Interviewer: The target is an N-acetyltransferase from a Thermoprotei archaeon.

Target sequence: MFNNGIIMEYEVLHRPHLKKFLIRLAPGKYAYLGYDIKEGKLYIESTYTPPEFRGRGIARRLVLEAIKYAEENNLKIVSICSYAVRFFEKNPEYKRILAE

Starting binder: QISRETFDRSMVRLDEIEDEEAIGALLEYGQVVFAGEDAGEDTSYPPVSEERRRRIIRRVEEIVRALQ

Co-folded model of the target and the binder:
């Protein structure tokens, strides 16, 4: 039974060779953000959250981790996937990291 | 294509897999095979060609057989 309305604390694992940030939510249940890095830009290409874990801010946490990584590595972000596009629309304070 | 039950059992063992390519294939399998069932908020990924879908399905069948 999972908590409704309280985000469970999960460790974000960065696997650069897979080009993914991952969260292990439970045995066999993973959320992830897929990216690519080209010419100084981090392209957020996909997000996935298992259906039973949706609506808990998990994908938001993955995007925030990608933003943190981009800042630490002097990368700009290109939001490709629709979740990421909506994230930056709803959180304009992070738009300063978007590539133009 | 493998059953949902077989896929779930393989995913429980994901921590045992050292081959990063195999890990990536299993993650993508869930995305491309169950996308219609998994549509919703918090999930967004690019369209996948039928050719790539078939390649991922075949690759995961090989991986699962090797885990048996």
């Amino acid at each position: 039974m999972f908590n409704n309305g309280i985000i469970m604390e999960y460790e974000v694992l960065h696997r650069p060779h897979l080009k993914k940030f991952l969260i292990r939510l439970a045995p066999g249940k993973y959320a992830y953000l897929g990216y690519d890095i080209k010419e100084g830009k981090l392209y957020i290409e996909s997000t996935y959250t298992p259906p039973e874990f949706r609506g808990r801010g998990i994908a938001r946490r993955l995007v925030l981790e990608a933003i943190k990584y981009a800042e630490e590595n002097n990368l700009k972000i290109v939001s490709i996937c629709s979740y990421a596009v909506r994230f930056f629309e709803k959180n304009p304070e992070y738009k300063r990291i978007l590539a133009e | 294509q493998i059953s949902r039950e077989t896929f779930d059992r393989s995913m429980v063992r994901l921590d045992e897999i050292e081959d990063e390519e195999a890990i990536g294939a299993l993650l993508e399998y869930g995305q491309v095979v169950f996308a219609g069932e998994d549509a919703g908020e918090d999930t967004s990924y690019p369209p996948v060609s039928e050719e790539r879908r078939r390649r991922i399905i075949r690759r995961v069948e090989e991986i699962v057989r090797a885990l048996q």

Designer: Every structure and change in binding here is predicted by a computational model, not measured.

Interviewer: The first trial swaps V to L at position 12, in the binder's first helix, against target P27. What happens?

Designer: Predicted affinity is essentially unchanged. Leucine meets the same proline, so its extra carbon seems to add little.

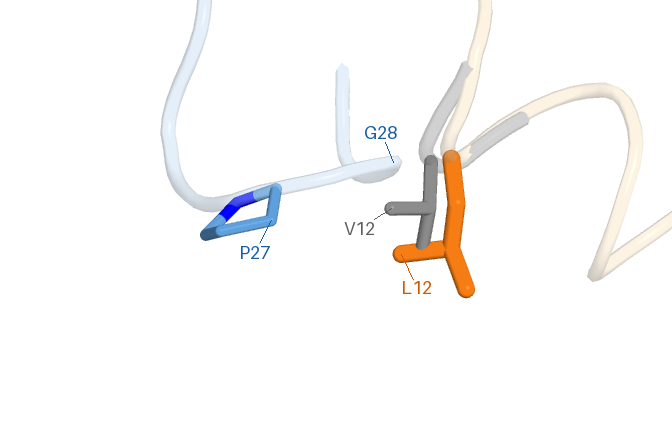
V to L at position 12 near target P27 and G28, with the old side chain gray, the new orange and target residues blue. These views use one predicted model apiece and draw its polar contacts as dashes; some don't hold up in repeat predictions, and the text doesn't count them.

Interviewer: What about I to Y at position 23 with L to E at position 27? In the second helix, I23 touches target L18, and L27 lies against target K20 and Y32.

Designer: Predicted affinity is far lower. The model cannot place this binder reliably, so its contacts are unknown. Adding bulk and charge to a hydrophobic face may be responsible, but neither swap is isolated.

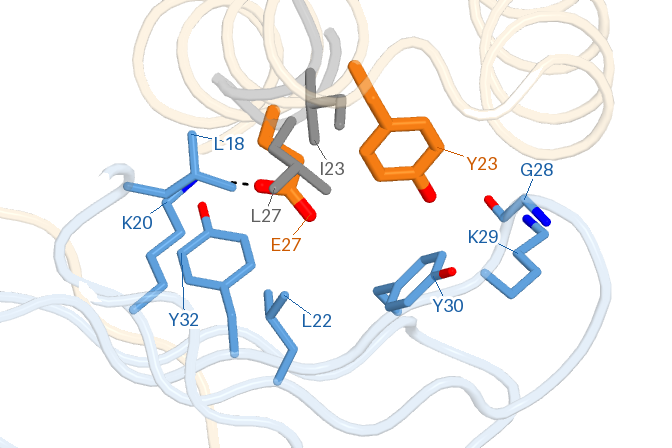
I to Y at position 23 and L to E at position 27, near target L18, K20 and Y32.

Interviewer: Next is D to E at position 42. This loop residue touches target R54 and A59 and hydrogen-bonds to the backbone of G55.

Designer: The modelled interaction gets stronger, and this becomes the parent. E42 keeps those contacts, adds hydrogen bonds to target T49 and the A59 backbone, and touches Y83. The longer side chain probably brings its carboxylate within better reach of backbone NH groups.

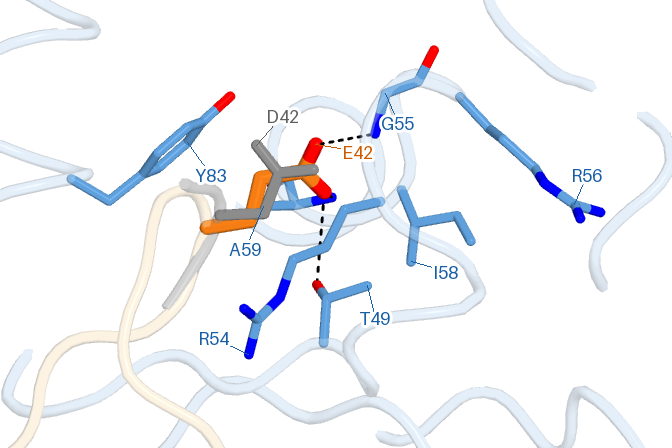
D to E at position 42, with target T49, R54, G55, A59 and Y83.

Interviewer: And M to W at position 11 with P to V at position 46? M11 rests on target G28, while P46, in a loop, grazes target E45 and S46.

Designer: The pair scores below the parent. W11 hydrogen-bonds to G28 and touches target Y30, and V46 pairs its backbone with E45. However, binder L14 loses Y30, and binder E20 and I23 lose target L18, which may outweigh the gains.

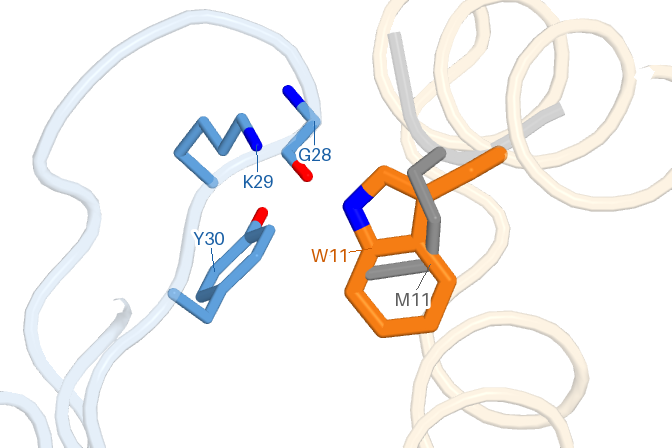
M to W at position 11, beside target G28, K29 and Y30.

Interviewer: How does P to A at position 46 fare alone, replacing that light touch on E45 and S46?

Designer: The calculation disfavors it. Unlike proline, alanine has a backbone NH to donate, and A46 forms a backbone hydrogen bond with target E45. Binder S44 gains hydrogen bonds but loses target C81. These contacts don't clearly explain the drop.

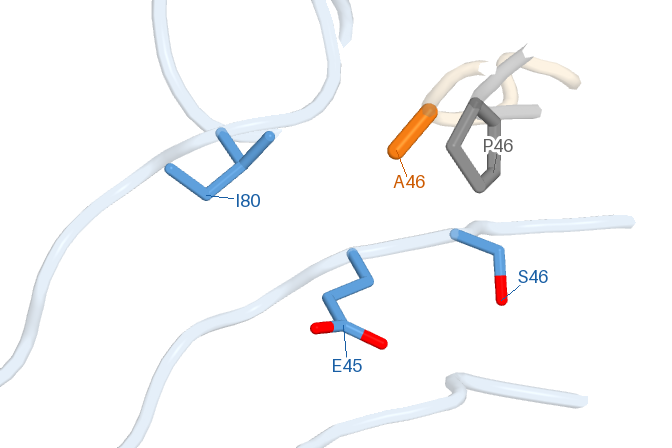
P to A at position 46, near target E45, S46 and I80.

Interviewer: Take M to L at position 11 with G to Q at position 40. M11 sits on target G28, and G40, in a loop, skims target R54.

Designer: They score level with the parent, which stays. L11 keeps G28 and Q40 leans on R54, while helix contacts elsewhere rearrange, apparently without net benefit.

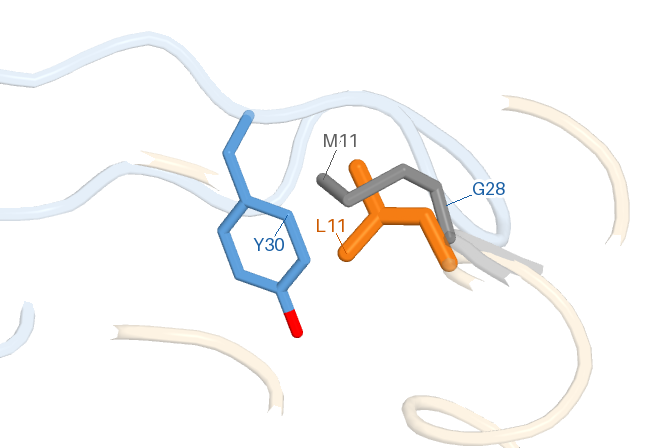
M to L at position 11, beside target G28 and Y30.

Interviewer: What of V to I at position 12, again at the contact with target P27?

Designer: Predicted affinity holds steady. I12 only brushes P27 and G28. With valine, leucine and isoleucine scoring alike, this position seems tolerant.

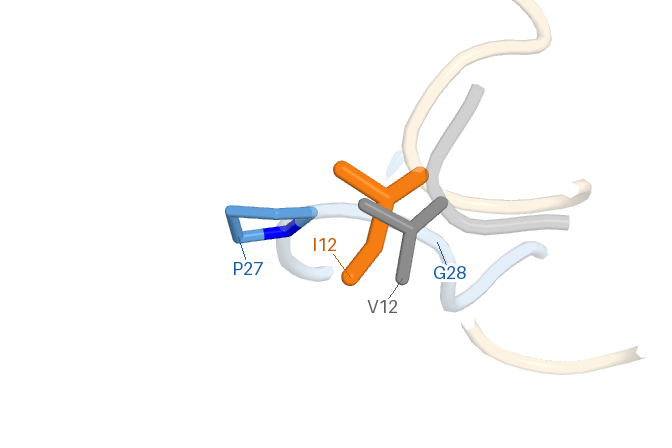
V to I at position 12, near target P27 and G28.

Interviewer: Now L to F at position 27 with E to P at position 41. L27 touches target K20 and Y32, and the backbone of loop residue E41 hydrogen-bonds to target R54.

Designer: Together they are expected to enhance affinity, and both enter the parent. F27 spreads onto target L22 and Y30 as well. P41 keeps the hydrogen bond and nestles against R54, perhaps stiffening the loop. Either could contribute, and the gain comes despite binder D15 losing its salt bridge to target R24.

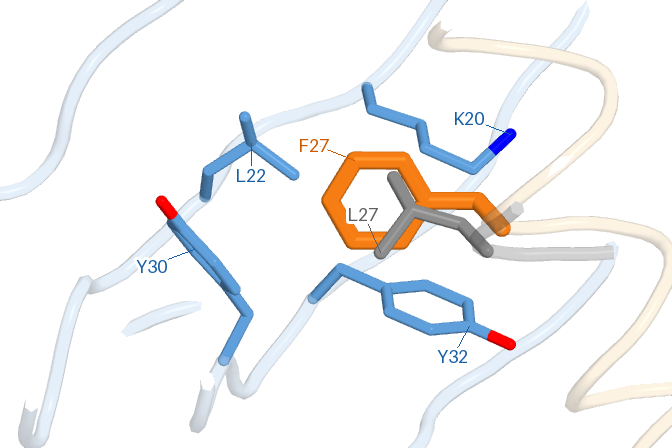
L to F at position 27, with target K20, L22, Y30 and Y32.

Interviewer: And G to I at position 30 with P to A at position 46? G30, in the second helix, has no lasting target contact, and P46 grazes target E45 and S46.

Designer: This scores above the parent and replaces it. I30 rests against target Y48, A46 pairs its backbone with E45, and binder D15 regains target R24. Since A46 alone was disfavored, hydrophobic cover for Y48 is a plausible explanation, but the parent has changed and I30 is never tested alone.

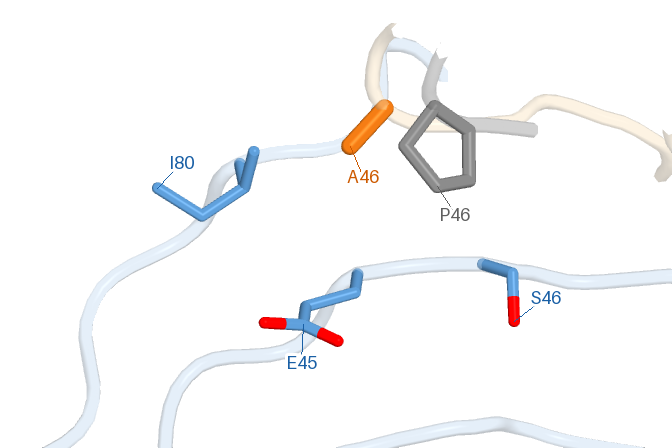
P to A at position 46, with target E45, S46 and I80.

Interviewer: What does E to D at position 28 do? That second-helix glutamate has no consistent partner on the target.

Designer: The modelled interaction hardly moves. D28 only just reaches target K20, so shortening the acid probably costs little in this parent.

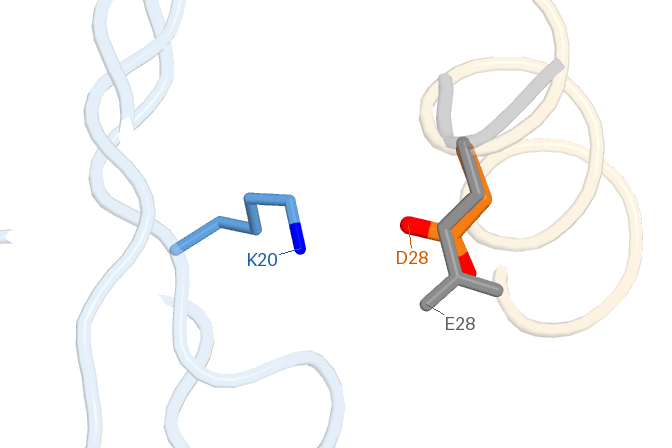
E to D at position 28, near target K20.

Interviewer: Consider E to I at position 42 with S to H at position 44. E42 hydrogen-bonds to target T49, G55 and A59. S44, on the binder's strand, pairs with target T47 and hydrogen-bonds to the S82 and Y83 backbone.

Designer: Predicted affinity is much lower. The binder shifts, leaving I42 against target Y48 and H44 with no stable partner. Isoleucine's side chain cannot hydrogen-bond, and histidine may be too large for serine's spot, though their shares of the loss are unknown.

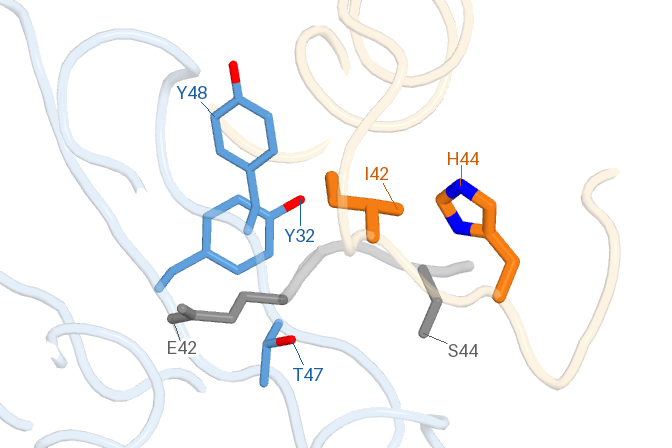
E to I at position 42 and S to H at position 44, with the old binder overlaid on the new pose near target Y32, T47 and Y48.

Interviewer: Then D to N at position 15 with I to L at position 30? D15, in the first helix, forms a salt bridge with target R24 and hydrogen bonds with G28 and Y30. I30 touches target Y48.

Designer: The modelled interaction gets weaker. N15 merely brushes target R15 and Y30. L30 touches Y48 and also target Y32, which binder F27 loses. Removing the charge opposite R24 may hurt, but so may the reshaped packing.

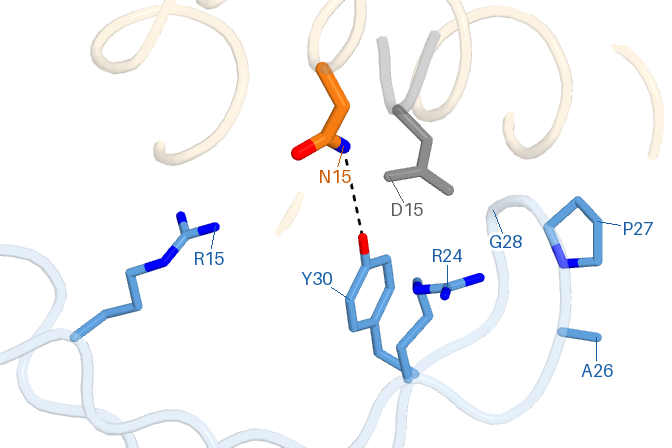
D to N at position 15, among target R15, R24, G28 and Y30.

Interviewer: How about Y to R at position 45 with A to G at position 46? Y45, on the strand, lies against target S46, and A46 pairs its backbone with target E45.

Designer: They are expected to reduce affinity. R45 makes only glancing contact with E45, despite the opposite charge, and G46 loses the backbone bond. Lost aromatic packing and glycine's flexibility could both loosen this end of the strand.

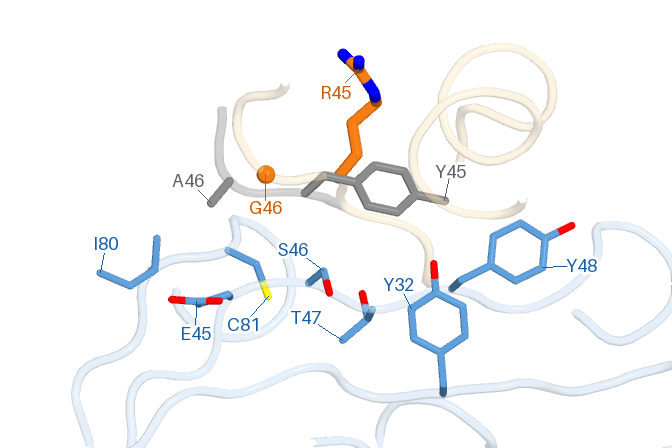
Y to R at position 45 and A to G at position 46, near target E45, S46 and I80.

Interviewer: What about F to L at position 27, restoring the original residue? F27 touches target K20, L22, Y30 and Y32, with a backbone hydrogen bond to Y32.

Designer: The calculation favors it, giving a new parent. L27 retains Y30 and Y32, binder I23 settles onto Y30, and binder E28 forms a salt bridge with K20. The smaller side chain may let the helix seat better. This hints that P41 drove the earlier joint gain, although other residues have since changed.

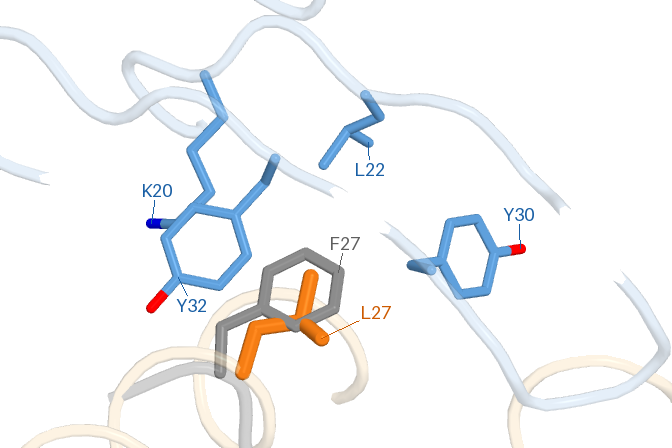
F to L at position 27, with target K20, L22, Y30 and Y32.

Interviewer: And E to Q at position 20? This second-helix residue has a salt bridge to target R15 and a hydrogen bond to H17.

Designer: It scores about even, so the parent stays. Q20 still hydrogen-bonds to R15, suggesting that a neutral polar group suffices.

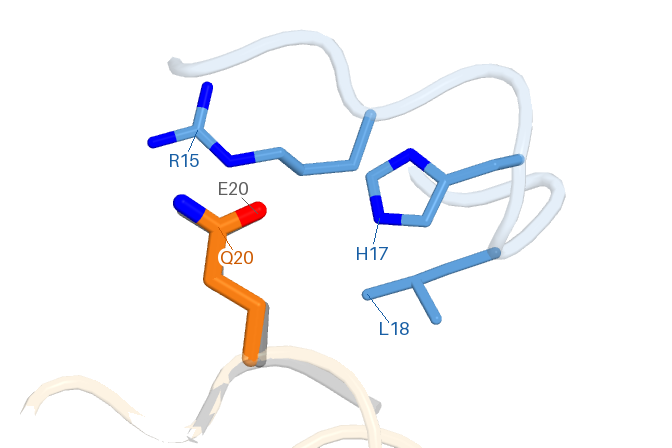
E to Q at position 20, near target R15, H17 and L18.

Interviewer: What comes of D to R at position 8, in the first helix, where aspartate faintly touches target K29?

Designer: Predicted affinity stays much the same, and the swap is not kept. R8 hydrogen-bonds to the backbone of target P27 and G28, but its positive charge sits near K29, possibly cancelling the benefit.

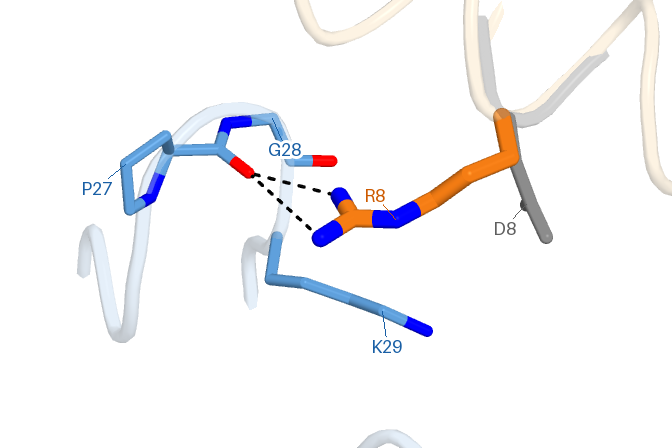
D to R at position 8, near target P27, G28 and K29.

Interviewer: Which design is best overall?

Designer: The one carrying I30, P41, E42 and A46, with L27 restored. Its predicted affinity is far higher than the starting binder's, and the model is confident in its interface.

Final binder: QISRETFDRSMVRLDEIEDEEAIGALLEYIQVVFAGEDAGPETSYAPVSEERRRRIIRRVEEIVRALQ

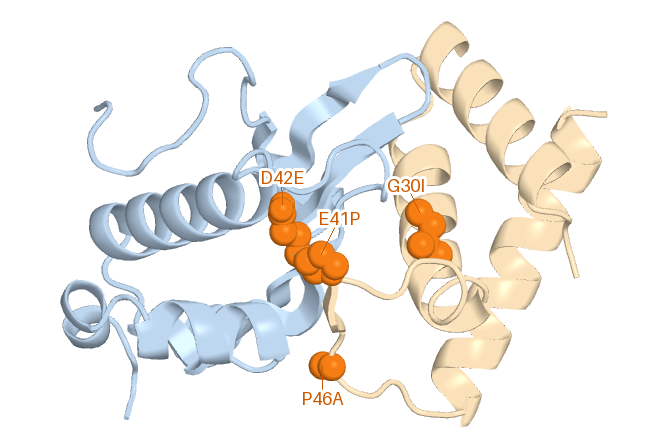
The final complex, with the target pale blue, the binder pale orange and side chains that differ from the start as orange spheres.

Interviewer: What does this target want from a binder?

Designer: The predictions favor a loop and strand rich in hydrogen bonds. Binder E42 reaches the backbone of target T49, G55 and A59, and the small, polar S44 engages target T47, S82 and Y83. Binder D38, P41 and T43 gather around target Y48 and R54, while Y45 and A46 continue along the target's strand.

On the helices, they favor aliphatic side chains against target tyrosines: I23 on Y30, L27 on Y30 and Y32, and I30 on Y48. Binder D15 supplies an acid for target R24. Positions 8, 12 and 20 appear more forgiving.

The largest predicted losses warn against combining Y23 with E27, or I42 with H44. The pairs W11 with V46, N15 with L30, and R45 with G46 are also disfavored. Extra contacts are no guarantee either: in the later parent, leucine at 27 scores above phenylalanine while touching less of the target.